Side-chain substitutions in a minibinder against a putative metal-dependent hydrolase

The target was the putative metal-dependent hydrolase H7C19_12040, possibly represented by a single domain.

Target sequence: MDDLRYPIGRFAYEGDVSPAQRESWIRDIATLPEALAEAVNGLTTAQLDTPYREGGWTVRQVVHHVGDSHMNSLIRFKLALTEENPTIKPYEEQLWAELTDTRSLSIEPSLTLISALHLRWVTLLESLSEADYARTFYHPGSGETVRLDRCLGTYSWHGKHHTAHITALRKRMGW

Starting binder sequence: SEIERAMESLKYRYKVFRRYADDDDRRLLRRLFRALIRILREDDDGDFEDNDRYRRLMRQWRRVLRRAMDNMPADSPFI

Predicted structure:
Amino acid sequence: MDDLRYPIGRFAYEGDVSPAQRESWIRDIATLPEALAEAVNGLTTAQLDTPYREGGWTVRQVVHHVGDSHMNSLIRFKLALTEENPTIKPYEEQLWAELTDTRSLSIEPSLTLISALHLRWVTLLESLSEADYARTFYHPGSGETVRLDRCLGTYSWHGKHHTAHITALRKRMGW
Amino acid sequence: SEIERAMESLKYRYKVFRRYADDDDRRLLRRLFRALIRILREDDDGDFEDNDRYRRLMRQWRRVLRRAMDNMPADSPFI
Repeated sequence: MDDLRYPIGRFAYEGDVSPAQRESWIRDIATLPEALAEAVNGLTTAQLDTPYREGGWTVRQVVHHVGDSHMNSLIRFKLALTEENPTIKPYEEQLWAELTDTRSLSIEPSLTLISALHLRWVTLLESLSEADYARTFYHPGSGETVRLDRCLGTYSWHGKHHTAHITALRKRMGW
Repeated sequence: SEIERAMESLKYRYKVFRRYADDDDRRLLRRLFRALIRILREDDDGDFEDNDRYRRLMRQWRRVLRRAMDNMPADSPFI
């Protein structure tokens, strides 16, 4: 079950984030929209409505969730860059995933959203200084103060994590 | 304040995770929540993290939350 839940493992990174590591994570953010679009390319309605694991989200829900999650992340970056350790508002991703636009809508609007969102995100990420990457926000859900450089790493993983849910499902099913 | 942030985090996590806890864990979570909130409300100095009882209750709290997470449809909570 953990292999299905975490096909590329959990995010883990020890120590200070080097400039080289940041550059690698920014490249991951930059390439995610294309990788996700390729992972879902050619899937039928029935395939999109297949859970990536027993008890998990469908592929459709995963795609829309990536849009929701990464939209929230860009907002948190901007809050942390313009305020001193702001408290962000967590969202209930499990409840959001059941809303009509996530449950039933075609994936194309979210693929378009993710592409545009990530272009703006990468533009911002490439402009940030060392001091900017040390800025933080407070996440009341986790109870943690989160540095932007670690947030970058988390979302580099998060995009690949959900893409792997889809590509691993395709491999298992022979799609 | 640190106390207010800690209380906010406990309240949020209680609301979310109780939906995914089984009956025994829901009762445990409620007891832990009440005890932790009481410690925070009674802390005048902001040193609750040094309190041995607080630390012990938080360890139990985290274990219950981990069990509840196994029942969630999402595999990327709270990032």

All structures and binding outcomes were predicted from models of the target–binder complex, and none was measured.

For D70→E with F78→G, the predicted effect on binding was favorable. In helix 3, E70 kept the backbone hydrogen bond that D70 had made to target R5. In the C-terminal loop, F78 had only grazed target E93, H139, G141 and S142, and G78 merely brushed H139, while binder D75 gained packing against target Y52. Removing a little-used ring may have let the loop settle, although the two substitutions were not separated. This variant became the parent sequence.

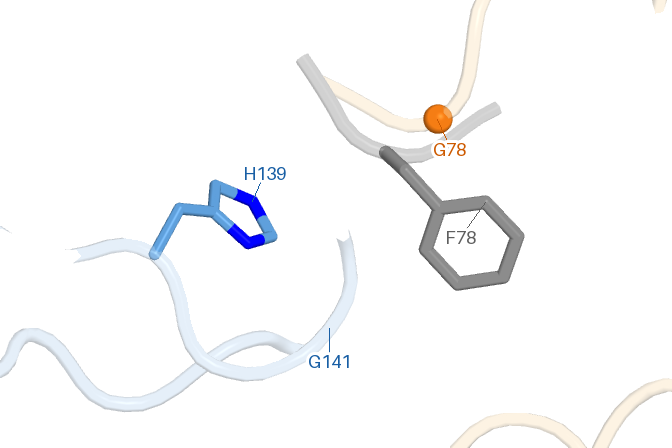
F78→G near target H139 and G141, with the old side chain in gray, the new in orange and target residues in blue. Dashes in these pictures mark polar contacts in a single prediction; the text counts only contacts that most of the models share.

Modeling indicated that D75→Q with P77→W diminished binding. The loop residue D75 had formed salt bridges with target R5 and R53, which the neutral glutamine reduced to hydrogen bonds, and its contact with target Y52 disappeared. W77 gave up the proline's packing against target W157 and made a backbone hydrogen bond to target E93. Lost charge pairing and lost loop rigidity were both plausible causes, and the parent was retained.

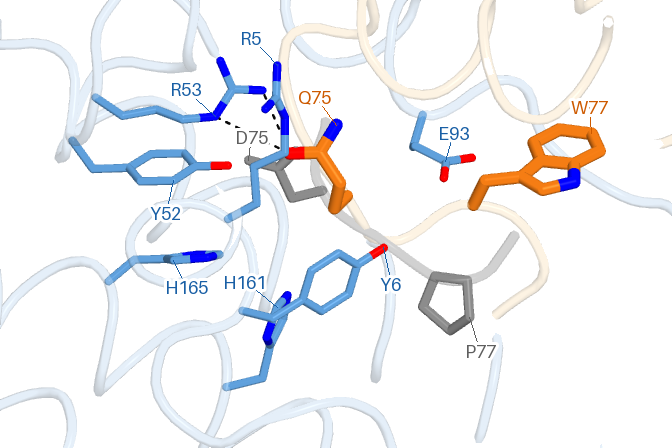
D75→Q and P77→W with target R5, Y6, Y52, R53, E93, H161 and H165.

Y12→L and G78→T were evaluated together, and the computed effect was strongly unfavorable. In helix 1, Y12 had rested against target P90 and G141 and hydrogen-bonded to the backbone of target Y91, whereas G78 had made almost no contact. The variant could not be placed reliably on the target and was discarded. Leucine may have been a poor replacement for the flat ring, or the branched threonine may have constrained the loop.

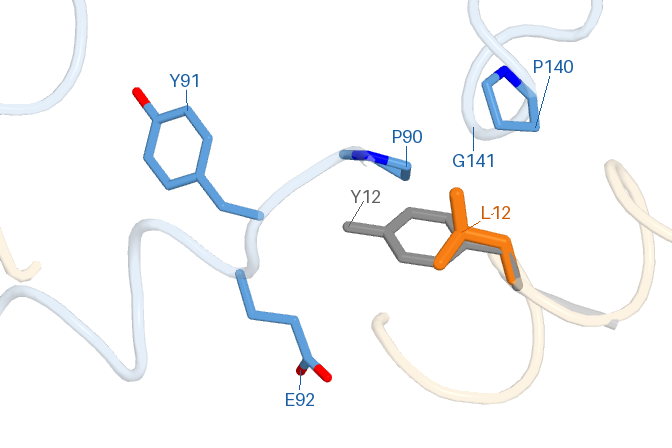
Y12→L, overlaid on the parent's pose, near target P90, Y91 and G141.

S76→L with I79→L probably left predicted affinity about the same. S76 had touched the target only lightly, whereas L76 packed against target E93 and made a backbone hydrogen bond to target Y6. At the C terminus, L79 lost the isoleucine's packing against target T154, Y155 and H158 and its backbone bond to target R76. Gains and losses may have canceled, and the parent was unchanged.

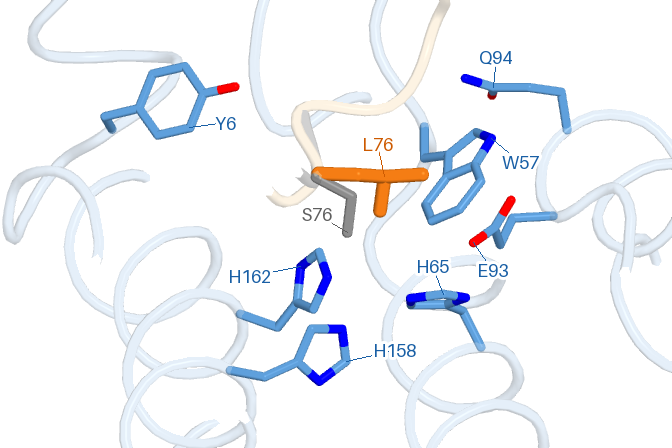
S76→L among target Y6, H65, E93, H158 and H162.

The variant carrying R13→Q and M69→A outperformed the parent in predicted binding. Q13, in helix 1, preserved the hydrogen bond to the backbone of target G141 but shed the arginine's packing against target G141 and S142. Position 69, in helix 3, scarcely reached target R5 with either side chain. New hydrogen bonds joined binder R5 to target T87 and binder S9 to the backbone of target G143, suggesting that helix 1 sat better. Both substitutions were carried forward.

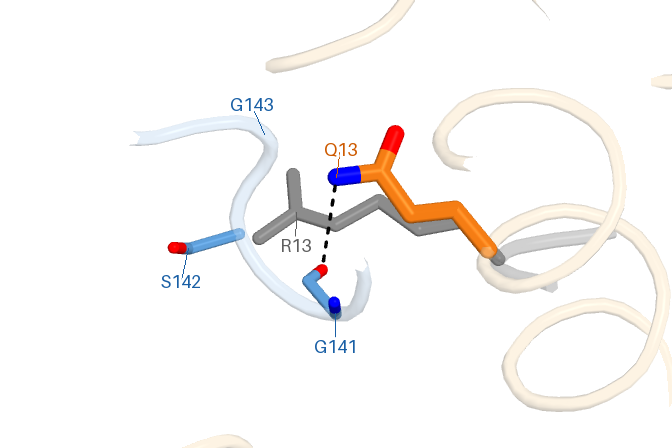
R13→Q beside target G141, S142 and G143.

For D75→L with S76→Y, the prediction was strongly unfavorable. L75 lay against target Y6, W157 and H161 but could form neither the salt bridges to target R5 and R53 nor the side-chain hydrogen bond to target Y52. Y76 lost the serine's contact with target W157 and found little in return. Nonpolar packing appeared to be a poor substitute for a carboxylate between arginines, and the pair was dropped.

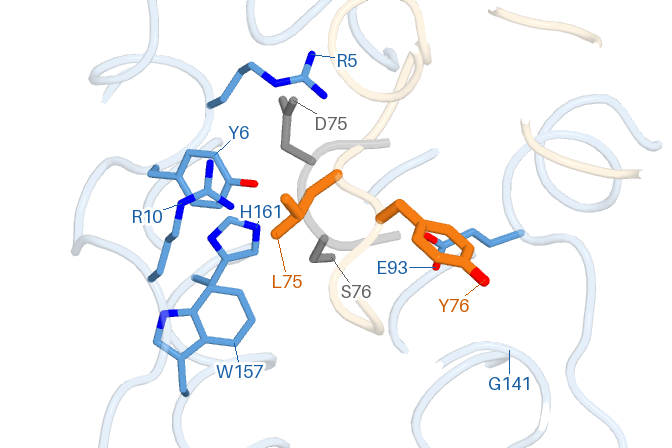
D75→L and S76→Y with target R5, Y6, E93, G141, W157 and H161.

The model estimated that E8→Q with Y20→Q, both in helix 1, weakened binding. Q8 lay against target P140 as the glutamate had, but Q20 made no lasting contact where the tyrosine had packed against target Q94. Loss of that ring was the more evident explanation, and a new hydrogen bond from binder S76 to target H158 apparently did not compensate. The parent was kept.

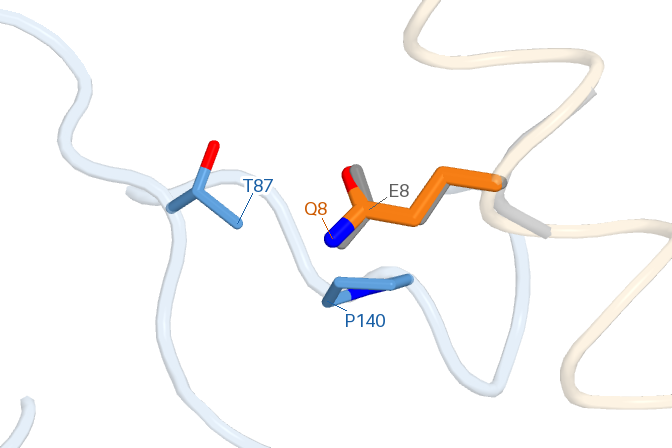
E8→Q near target T87 and P140.

When K15→M and A74→L were evaluated, the predicted effect was unfavorable. Methionine removed the salt bridge from position 15 in helix 1 to target E92. In the loop, L74 kept the alanine's contacts with target W57 and E93, reached target H65 and H162, and made a backbone hydrogen bond to target Q94. These additions may have failed to repay the lost charge pair, or may have crowded the loop. Neither substitution was retained.

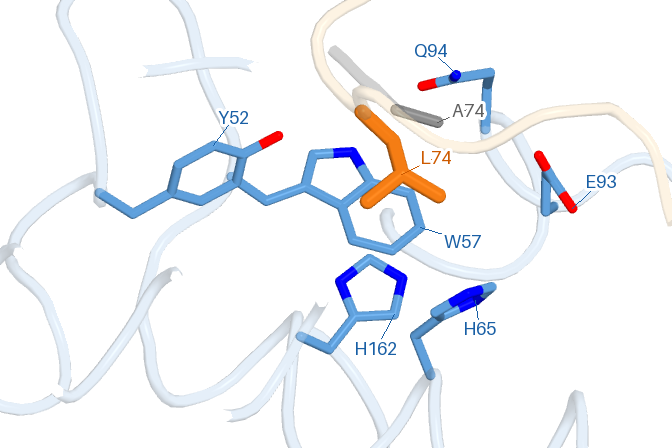
A74→L among target W57, H65, E93, Q94 and H162.

P73→A with D75→N probably left the modeled complex much less tightly bound. A73 exchanged the proline's packing against target G56 and W57 for backbone hydrogen bonds to target W57 and Q94. N75, close to aspartate in shape, hydrogen-bonded to target Y52 and R53 but formed no salt bridges. This again suggested that the charge mattered, although removing the proline could also have loosened the loop. The variant was set aside.

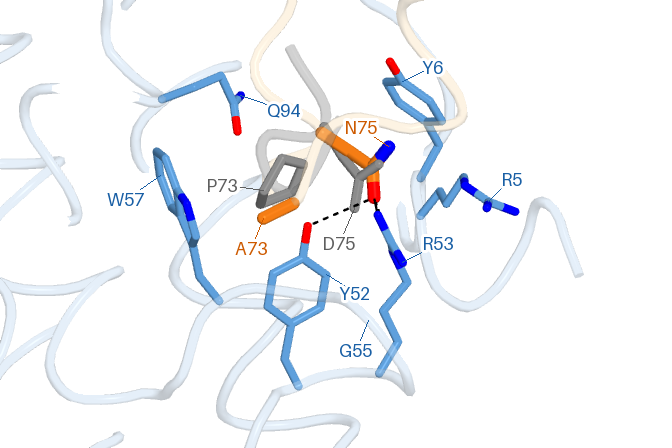
P73→A and D75→N with target R5, Y52, R53, W57 and Q94.

With Y12→W and R19→K, the binder was predicted to perform much like the parent. W12 kept the contacts with target P90 and G141 and extended to target Y91 and E92, while K19, further along helix 1, preserved the arginine's salt bridge to target E92. Retaining an aromatic ring and a positive charge seemed sufficient, but the broader contact brought no evident gain, so the parent stood.

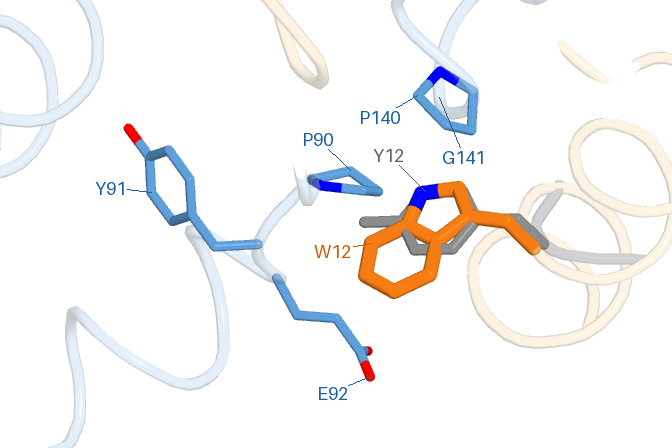
Y12→W against target P90, Y91, E92 and G141.

For E8→I with A74→V, the computed verdict was unfavorable. I8 still lay against target P140, and V74 kept target W57 while exchanging target E93 for Q94. These small shifts did not explain the result, although a β-branched side chain can be awkward in a helix or a tight loop. The pair was not adopted.

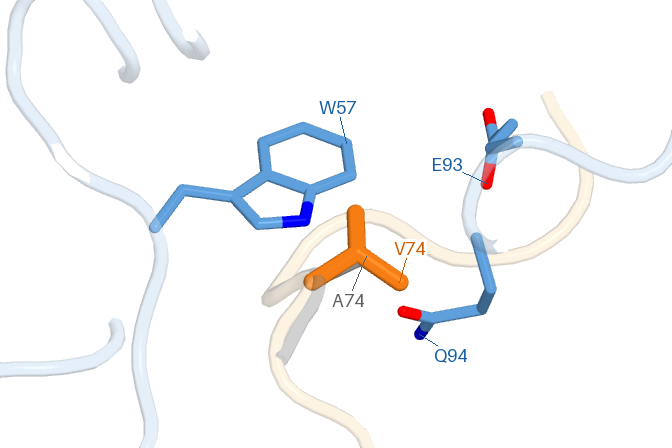
A74→V near target W57, E93 and Q94.

Y12→F with A74→D was estimated to reduce binding. F12 retained the packing against target P90 and G141 and added target E92. D74 lost the alanine's contact with target E93, possibly through repulsion between like charges, and the neighboring binder D75 lost its packing against target Y52 and its backbone bond to target H161. A disturbed loop thus seemed likelier than the missing hydroxyl to be responsible, and the parent was retained.

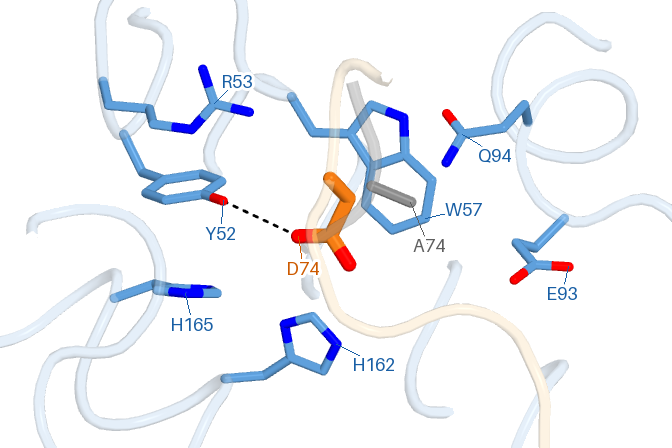
A74→D near target Y52, R53, W57 and E93.

V16→I and I79→V were assessed jointly, with an unfavorable predicted effect. I16, in helix 1, lay against target E92 just as the valine had. V79 left target R76, T154, Y155 and H158, instead touching target E93 and making a backbone hydrogen bond to target H139. The displaced terminus may have contributed, although L79 had lost the same contacts in a neutral variant. Both substitutions were discarded.

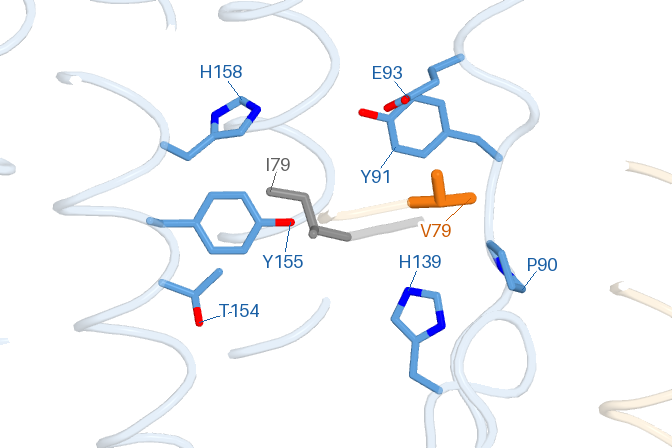
I79→V with target E93, H139, T154, Y155 and H158.

E8→D with R19→Y probably caused a large loss of predicted affinity. The shorter D8 no longer held contact with target P140, and Y19 lost the salt bridge to target E92 without finding another partner. Helix 1 thus appeared to have lost support at both ends of its binding face, and the parent remained in place.

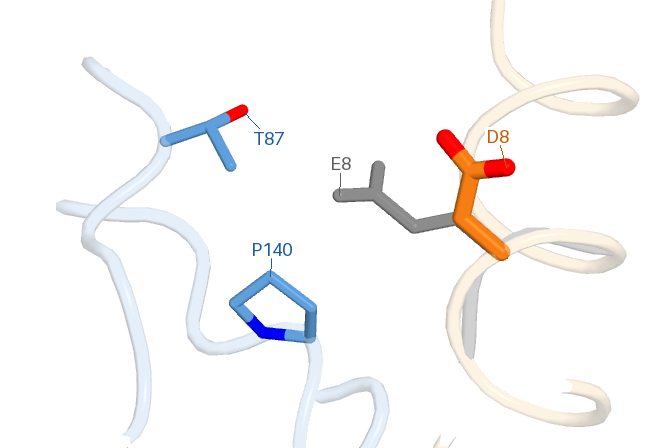
E8→D near target T87 and P140.

The variant with Y20→G and I79→T fell far below the parent in predicted binding. No dependable bound arrangement emerged, so its contacts could not be read. Glycine removed the ring that had met target Q94 and may have destabilized helix 1, while threonine put a polar group where isoleucine had lain against target T154, Y155 and H158. The variant was dropped.

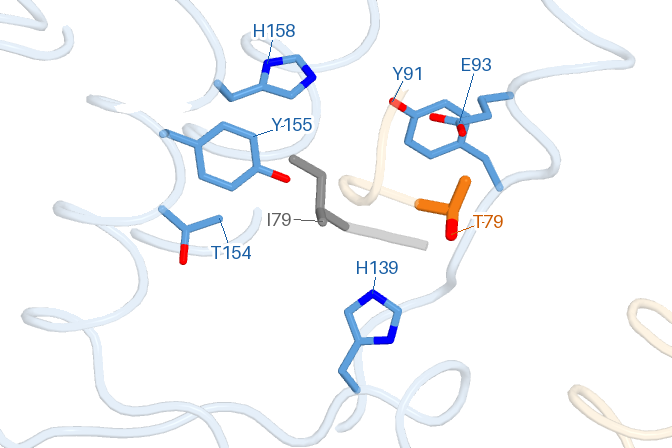
I79→T near target T154, Y155 and H158.

For E8→L with A74→G, the predicted effect was favorable. L8 maintained the contact with target P140, offering a nonpolar surface suited to the proline ring. G74 gave up packing against target W57 and E93 and made a backbone hydrogen bond to target Q94, while binder S76 gained a hydrogen bond to target H158. Since leucine, valine and aspartate at position 74 had all appeared in poorer variants, the loop may have benefited from less bulk. Neither substitution was tested alone, and the pair defined the new parent.

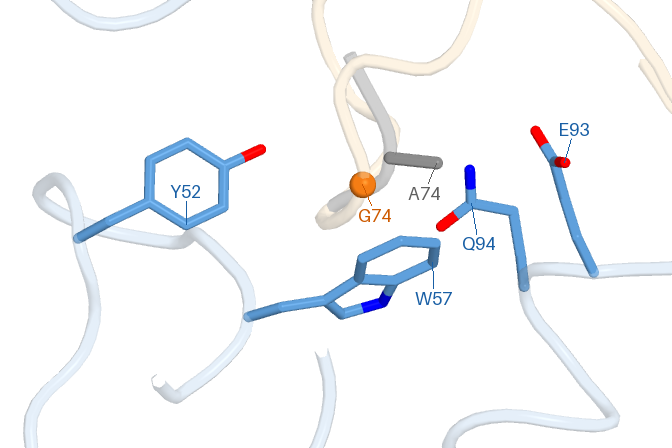
A74→G near target W57, E93 and Q94.

The model indicated that L8→K with I79→K diminished binding. K8 still touched target P140, but the nearby hydrogen bond from binder R5 to target T87 was lost. K79 kept the backbone bond to target R76 and exchanged that to target H139 for one to target Y91. Neither lysine found a salt bridge to offset the cost of bringing its charge to the interface, a possible reason for the decline. The parent was retained.

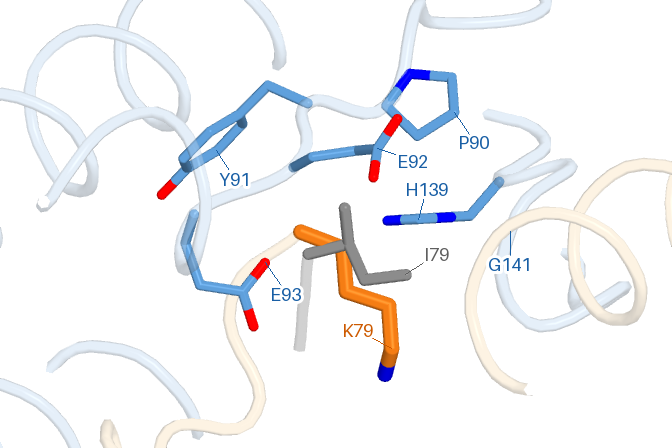
I79→K with target Y91, E93 and H139.

The best design overall therefore combined E8→L, R13→Q, M69→A, D70→E, A74→G and F78→G. It was predicted to bind far better than the starting sequence, with a confidently modeled interface.

Final binder sequence: SEIERAMLSLKYQYKVFRRYADDDDRRLLRRLFRALIRILREDDDGDFEDNDRYRRLMRQWRRVLRRAAENMPGDSPGI

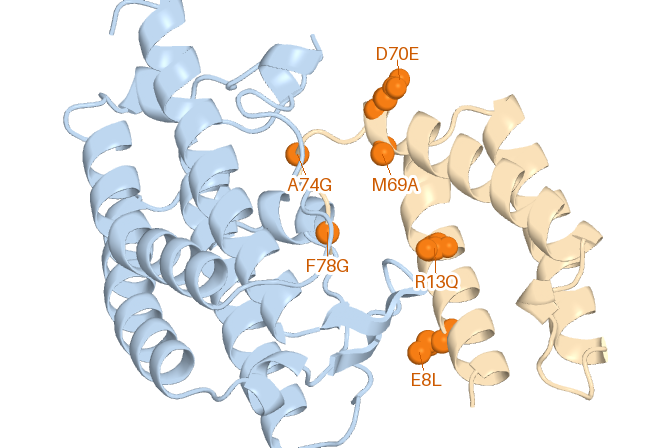
The final complex, with the target in pale blue, the binder in pale orange and side chains differing from the start as orange spheres.

Because substitutions were always paired, the preferences at single positions remained inferences. Along helix 1, the predictions favored leucine at position 8 against target P140, tyrosine or tryptophan at 12 against target P90 and G141, positive charges at 15 and 19 for target E92, and tyrosine at 20 against target Q94. Binder R5, S9 and Q13 supplied hydrogen bonds around target T87 and Y138–G141.

In the C-terminal loop, the predictions most consistently favored aspartate at position 75, paired with target R5 and R53. They also favored glycine at 74 and 78, prolines at 73 and 77 beside target G56 and W157, and isoleucine at 79, where leucine was tolerated alongside S76→L. The changes to avoid, on this computed evidence, were neutralizing position 75, removing the positive charges facing target E92, stripping the rings from positions 12 and 20, and enlarging position 74.